# Mutating a minibinder against an SCP2 domain protein

The target was an SCP2 sterol-binding domain-containing protein from Pallidibacillus.

Target sequence: MIDTARLKKTLVNHKFRALLFPNESTYLKIKTKDQLFTIRLSKECIEIIDNWEGTSDVVLSGDSTVLNEILYGHMKLQDAKELNSIIVEGSFRHQLMMEAILWFNQKLPLTSQ

Starting minibinder sequence: MTEEVKKALKKVIKIKKKKNLGKKISEEEIDFVLSALRGFLNDESDDPAEISKAYAAAMEVLS

The two are predicted to dock like this:
């Protein structure tokens, strides 16, 4: 399972938030077997949205263990994609943007099981 | 790429070379690279290879 409150806290406190995050909201959708939620990301706003009906700029689909590694900067998004460990949708530029943001996130210990 | 983005890339590459020589990278240089990275990702050019090259250089400095 992905702990959305914990994840939001790391993004709010992201060390590069002021200079790396987009000015306009960018939407990252996360899909697992048991969870579906969207992260709204900008310099001004970080929000978890459970029922976002708009367009998502990036969609990450896969096992929550692999997604936790990506979201907390333990694994680069492109490495996980190349290994076929997740499915990634979105423009190339949006994928690189999300990779940079997530790779430099706070590397919290991952919970087993 | 625009001329502004090309100029920023040249400076990012210079900072990358400085880091590879073991020299200390200042907070001002880190801030420049972060801003440049945002610019690379917003550049409307159609050349994914050039965007990837610029992105990789910036990511290496920030690591």
């Amino acid at each position: 399972m992905i702990d959305t409150a914990r994840l939001k806290k790391t993004l709010v406190n992201h060390k590069f938030r002021a200079l790396l995050f987009p000015n306009e909201s960018t939407y990252l959708k996360i899909k697992t077997k048991d969870q579906l939620f969207t992260i709204r990301l900008s310099k001004e706003c970080i929000e978890i949205i459970d029922n976002w009906e708009g367009t998502s700029d990036v969609v990450l689909s896969g096992d929550s263990t692999v997604l936790n590694e990506i979201l907390y900067g333990h694994m680069k998004l492109q490495d996980a994609k190349e290994l076929n460990s997740i499915i990634v949708e979105g423009s190339f530029r949006h994928q690189l943007m999300m990779e940079a943001i997530l790779w430099f996130n706070q590397k919290l210990p991952l919970t087993s099981q | 790429m625009t001329e502004e983005v090309k100029k920023a890339l040249k400076k990012v590459i210079k900072i990358k070379k400085k880091k590879n020589l073991g020299k200390k990278i200042s907070e001002e240089e880190i801030d420049f690279v972060l801003s440049a990275l945002r610019g690379f990702l917003n550049d409307e050019s159609d050349d994914p290879a050039e965007i990837s090259k610029a992105y990789a250089a910036a990511m290496e400095v920030l690591s």

All structures and binding effects described here were computed, and none was measured.

## 1. S35D/Y55T

The S35D/Y55T design came out far behind the starting sequence in the prediction, so that sequence remained the baseline. Binder Ser35, in helix 2, had only grazed target Leu19. Binder Tyr55, in helix 3, had rested against target Leu96 and Glu99, hydrogen bonding to the Leu96 backbone and to Glu99. The mutant could not be placed reliably on the target. Threonine's much shorter reach was a plausible cause, although the new charge at position 35 may also have contributed.

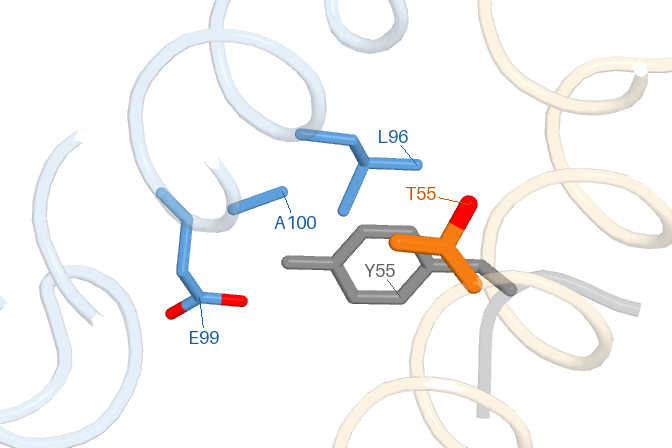
Y55T beside target Leu96, Glu99 and Ala100, with the old side chain in gray, the new one in orange and target residues in blue. Only one of the repeated predictions is pictured each time, with dashes for its possible hydrogen bonds; the description keeps to bonds found in a majority of the models.

## 2. L37F/P48L

With L37F/P48L, the binder was predicted to bind much more weakly, and the baseline stood. Binder Leu37 in helix 2 had contacted target Leu20, while binder Pro48 in helix 3 had lain against target Phe92. No dependable binding arrangement emerged for the mutant. Both replacements were hydrophobic but larger, so crowding at either site was possible.

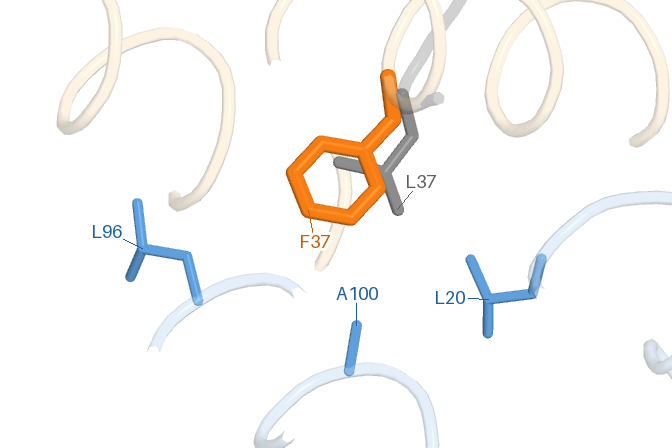
L37F with target Leu20, Leu96 and Ala100.

## 3. P48D

The predicted effect of P48D was positive, and this design became the baseline. Like the proline before it, binder Asp48 touched target Phe92, but it also formed a salt bridge with target Arg93. A backbone hydrogen bond from binder Phe40 to that arginine disappeared. Placing a negative side chain near the positive arginine apparently outweighed the loss.

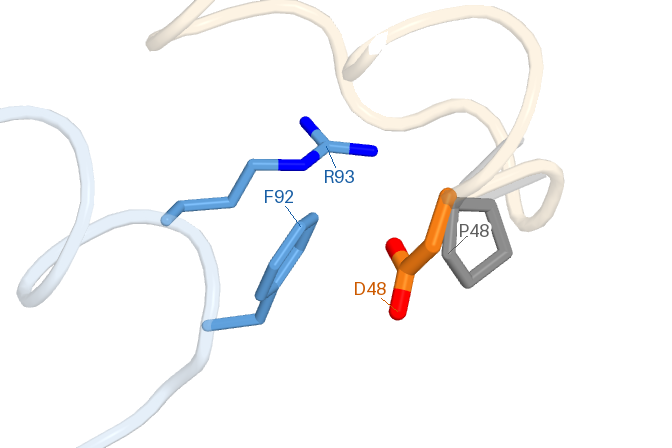
P48D with target Phe92 and Arg93.

## 4. I51V

I51V left predicted binding about the same and was not carried forward. In binder helix 3, valine kept the contact that isoleucine had made with target Arg93, although the backbone hydrogen bond between binder Ser45 and Arg93 was lost. Valine is isoleucine shortened by a methyl group, and that group seemed to contribute little here.

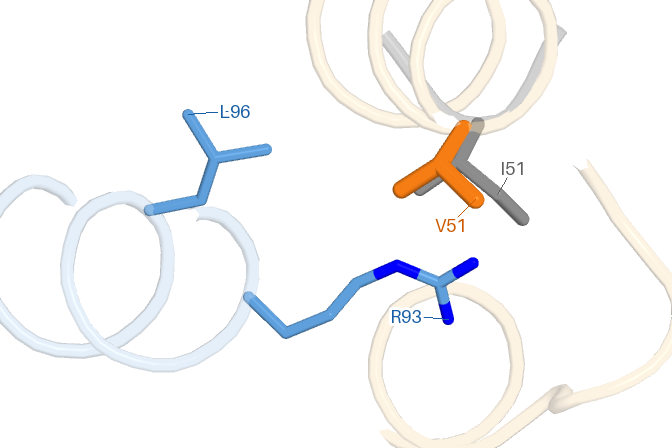
I51V with target Arg93 and Leu96.

## 5. L34M/F40M

By the model, L34M/F40M was far less likely to bind than the baseline, and it was discarded. Both mutations lay in binder helix 2. Met34 kept leucine's contacts with target Phe16 and Leu19 and also reached Leu20 and Phe104. Met40, like the phenylalanine it replaced, only brushed target Arg93.

Elsewhere, binder Arg38 lost touch with target Pro22, binder Met59 left target Ala100, and a backbone hydrogen bond to Arg93 moved from binder Ser45 to Asp46. The wider reach of Met34 did not ensure a better design, though the decline could not be assigned to either mutation alone.

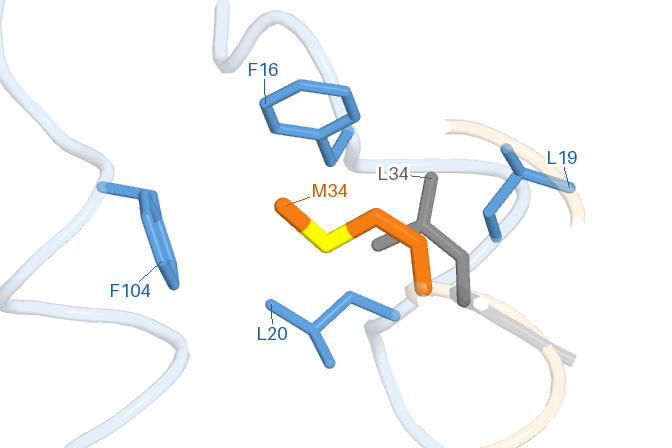
L34M with target Phe16, Leu19, Leu20 and Phe104.

## 6. S35A

S35A made no appreciable difference to the prediction, and the baseline kept its serine. Binder Ser35 had been at the fringe of target Leu19, and alanine made no lasting contact with the target. The serine hydroxyl therefore appeared dispensable.

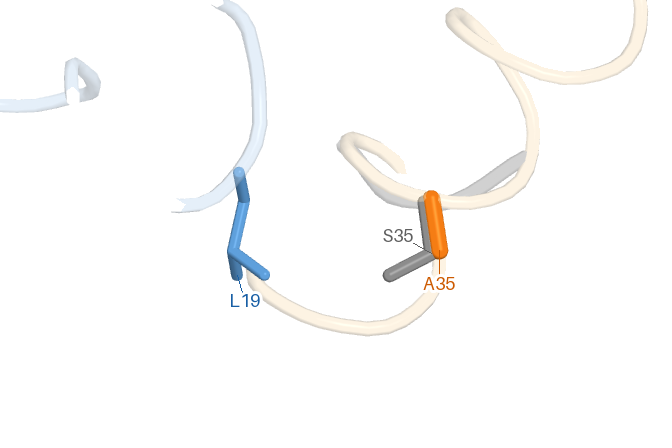
S35A with target Leu19.

## 7. S63V

The S63V design was predicted to bind more weakly and was set aside. At the binder's C-terminus, just past helix 3, serine and valine alike made only glancing contact with target Trp103 and Phe104. A more hydrophobic side chain gained no grip on these aromatic rings, and the contacts did not explain the decline.

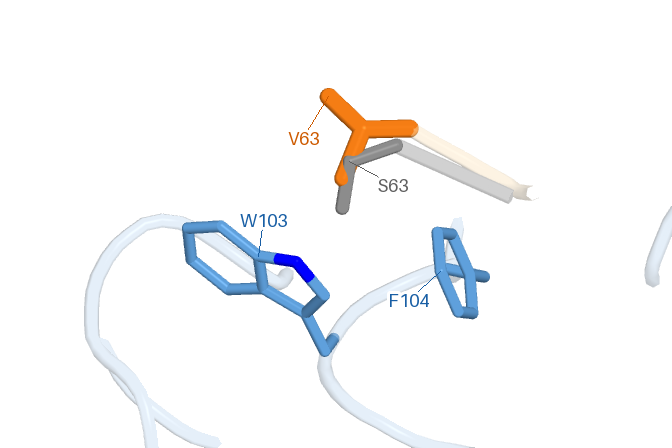
S63V with target Trp103 and Phe104.

## 8. L41E

L41E had a large negative predicted effect, leaving the baseline unchanged. Binder Leu41, in helix 2, had nestled against target Leu96 and Met97, whereas glutamate retained only Met97. Binder Arg38 also lost target Leu19 and Pro22, and binder Tyr55 lost its hydrogen bond to target Glu99.

A restored backbone hydrogen bond from binder Phe40 to target Arg93 and a new contact between Tyr55 and target Ala100 did not compensate. The likely cost was a charged group among nonpolar side chains, where it would give up water without finding a partner.

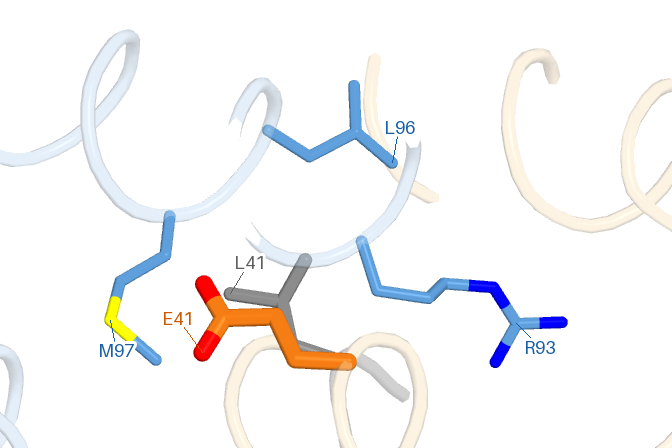
L41E with target Arg93, Leu96 and Met97.

## 9. D43W/L62M

D43W/L62M fell well behind the baseline in the prediction and was dropped. In the loop between binder helices 2 and 3, Trp43 kept aspartate's hydrogen bond to target Arg93, which ran through the binder backbone. In helix 3, Met62 kept leucine's contacts with target Phe16 and Phe104. Only the contact between binder Arg38 and target Leu19 was lost, which hardly explained so large a change. Removing a negative charge near Arg93 or introducing the more flexible methionine might have mattered.

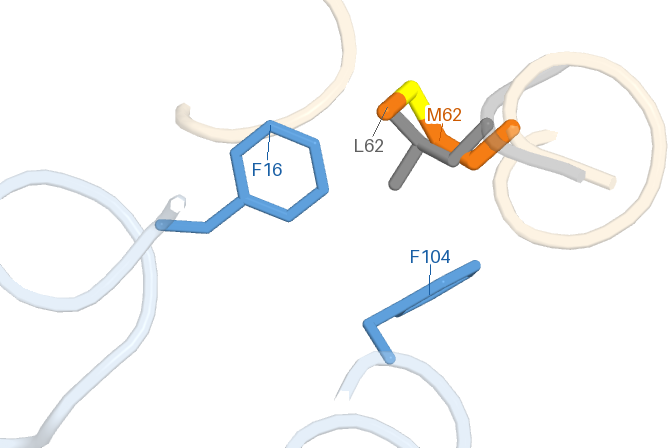
L62M with target Phe16 and Phe104.

## 10. L34M/Y55M

The model rated L34M/Y55M much less likely to bind, so the baseline stayed. Binder Leu34 had contacted target Phe16 and Leu19, and binder Tyr55 had combined packing with hydrogen bonding at target Leu96 and Glu99. The mutant's position on the target was too uncertain to assign contacts. Since Met34 had still allowed a defined complex in design 5, suspicion fell on the loss of tyrosine's ring and hydroxyl, although Y55M was not tested alone.

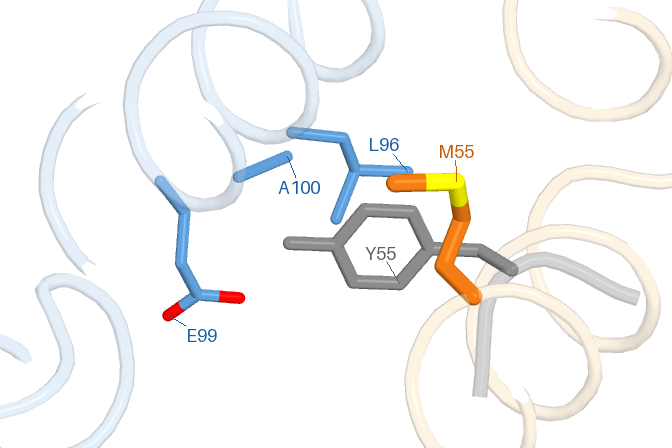
Y55M with target Leu96, Glu99 and Ala100.

## 11. D31W

D31W was predicted to weaken binding greatly and was not kept. In binder helix 2, Asp31 had touched target Leu19. Tryptophan contacted Phe16 as well, and binder Ile30 reached target Leu110. However, binder Leu37, Arg38 and Met59 lost their respective contacts with target Leu20, Leu19 and Ala100. The bulky ring seemed to have shifted the binder, adding local contact at the expense of the wider fit.

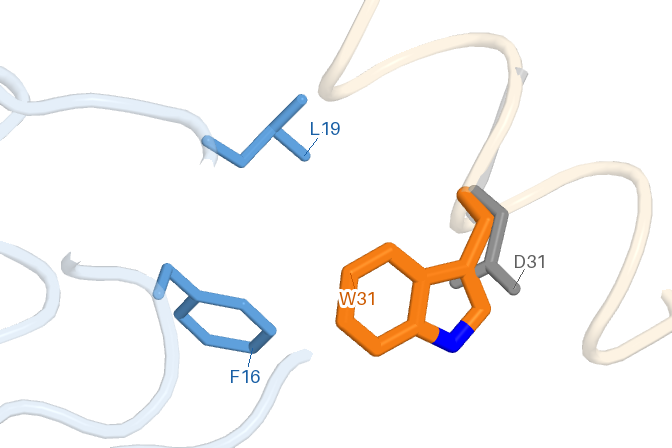
D31W with target Phe16 and Leu19, with the old binder superimposed on the new pose.

## 12. D31S

The D31S design came out roughly level in the prediction and did not replace the baseline. Binder Ser31 only skimmed target Leu19, and binder Arg38 lost its contact with the same leucine. Neither aspartate's charge nor its packing appeared essential. Together with design 11, this suggested that position 31 tolerated a small side chain much better than a bulky one.

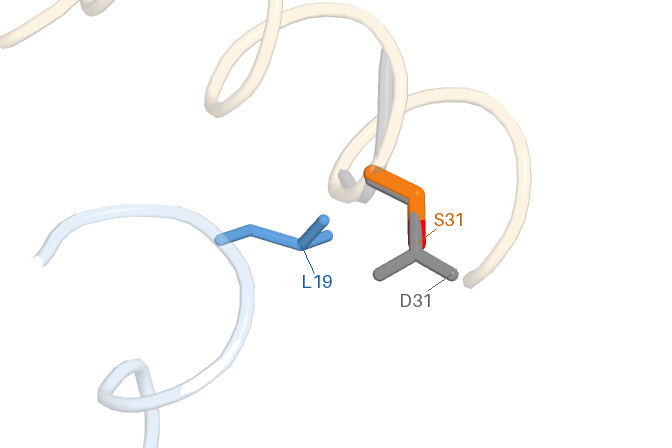
D31S with target Leu19.

## 13. D48Y

For D48Y, the predicted effect was strongly negative, and the baseline retained Asp48. Binder Tyr48 still touched target Phe92 but could not form the salt bridge to target Arg93. Binder Arg38, Ile51 and Leu62 also lost contact with target Pro22, Arg93 and Phe16, respectively. These scattered losses suggested that the ring's bulk disturbed the fit, beyond the cost of removing the charge.

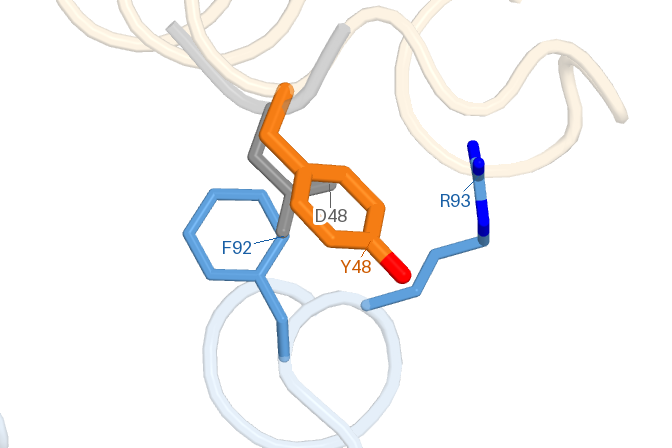
D48Y with target Phe92 and Arg93.

## 14. D46E/I51L

D46E/I51L was predicted to bind more tightly and took over as the baseline. In the binder loop, Asp46 had made no persistent target contact, but the longer glutamate formed a salt bridge with target Arg93. In helix 3, Leu51 kept the Arg93 contact and added target Leu96, a suitable nonpolar partner.

The backbones of binder Phe40 and Leu41 also gained hydrogen bonds to Arg93. Meanwhile, binder Arg38 stopped packing against target Leu19 and Leu20, and binder Leu62 left target Phe16. A closer fit around Arg93 may have outweighed those losses, but the contributions of the two mutations could not be separated.

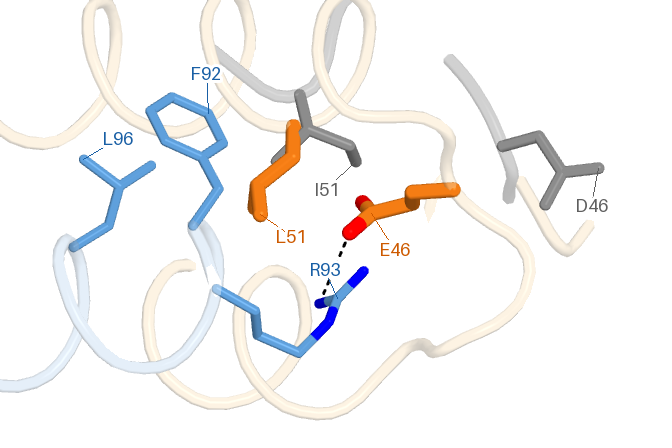
D46E/I51L with target Phe92, Arg93 and Leu96.

## 15. E46S

E46S came out ahead in the prediction and became the baseline, retaining Asp48 and Leu51. Binder Ser46 gave up glutamate's salt bridge and hydrogen bonded to target Arg93 through its own backbone instead. That salt bridge was evidently not required. An exposed ion pair must compete with water and restrain flexible side chains, so a small residue that let the loop backbone meet the arginine may have been the better compromise.

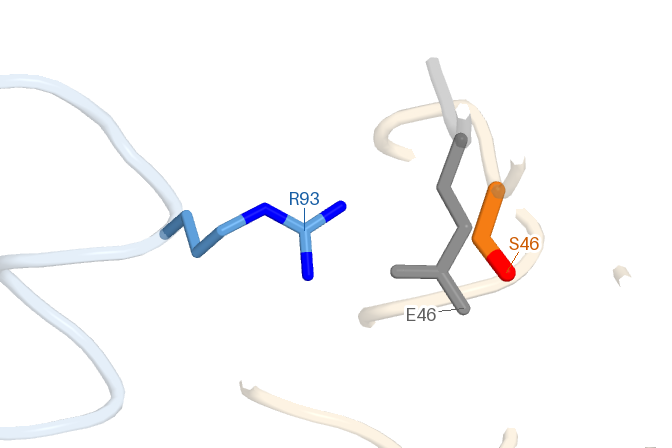
E46S with target Arg93.

## 16. L34H

L34H made the binder less likely to bind, by the model, and the baseline was kept. Binder His34 preserved leucine's contacts with target Phe16 and Leu19, and binder Arg38 regained packing against target Leu20. In helix 3, however, binder Tyr55 and Met59 both lost contact with target Ala100, including the hydrogen bond from Tyr55 to its backbone. The flat, polar histidine probably suited this hydrophobic patch less well and altered how the helices sat.

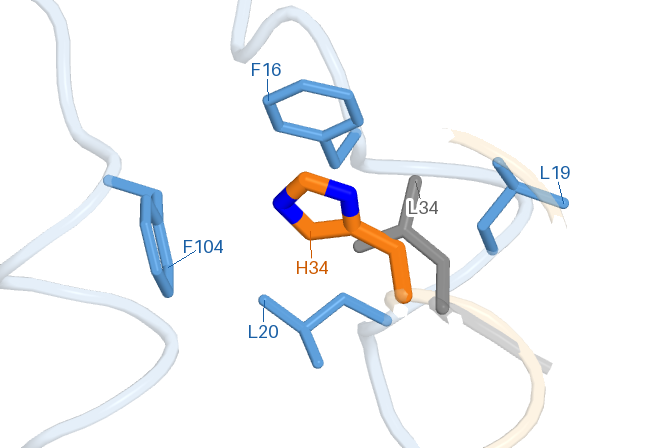
L34H with target Phe16, Leu19, Leu20 and Phe104.

## 17. K24Y/L51N

Predicted binding was far weaker for K24Y/L51N, which was not adopted. Binder Lys24, in a loop, had made no sustained contact with the target, whereas binder Leu51 had lain against target Arg93 and Leu96. The mutant yielded no trustworthy complex. A polar amide in place of leucine was the more obvious liability, but an indirect effect of Tyr24 could not be excluded.

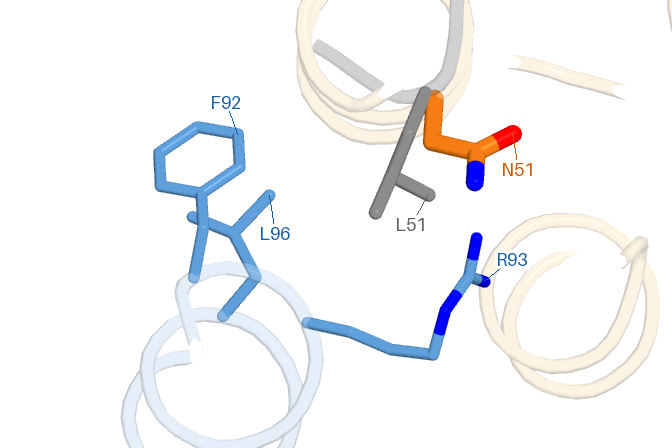
L51N with target Phe92, Arg93 and Leu96, with the variant superimposed on the earlier design's pose.

## The final design and what the target favored

Design 15 was the best overall. It carried D46S/P48D/I51L relative to the starting sequence and came out far ahead of it in the prediction.

Final sequence: MTEEVKKALKKVIKIKKKKNLGKKISEEEIDFVLSALRGFLNDESSDDAELSKAYAAAMEVLS

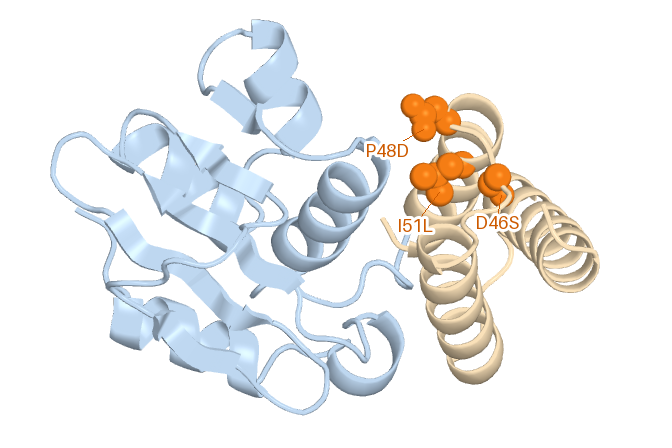
The whole final complex, with the target in pale blue, the binder in pale orange and side chains that differ from the start as orange spheres.

The predictions favored a binder that covered the target's hydrophobic surface with closely fitting side chains. In the confidently modelled final complex, binder Leu34 met target Phe16 and Leu19, Leu37 met Leu20, and Leu41 met Leu96 and Met97. Binder Arg38 hydrogen bonded to the target Leu20 backbone and lay against Pro22 and Met97. Along binder helix 3, Leu51 contacted target Arg93 and Leu96, while Met59 and Leu62 shared the patch formed by Ala100, Trp103 and Phe104. Tyrosine suited position 55, combining packing and hydrogen bonding at target Leu96, Glu99 and Ala100, though it was only ever replaced alongside another mutation.

Target Arg93 was the polar focus, hydrogen bonded by the backbones of binder Phe40, Leu41, Asp43 and Ser46. The predictions preferred serine to glutamate at position 46, and aspartate to proline or tyrosine at position 48, beside target Phe92. The Asp48 salt bridge was absent from the final complex, so a compact side chain and an accessible backbone may have mattered more than any particular ion pair.

The predictions argued against bulky aromatics at binder positions 31 and 48, a negative charge at 41, histidine at 34 and valine at 63. Modest trimming at 31, 35 and 51 was tolerated but brought no gain. Added contacts at a mutated site were no advantage in the model when the rest of the interface loosened.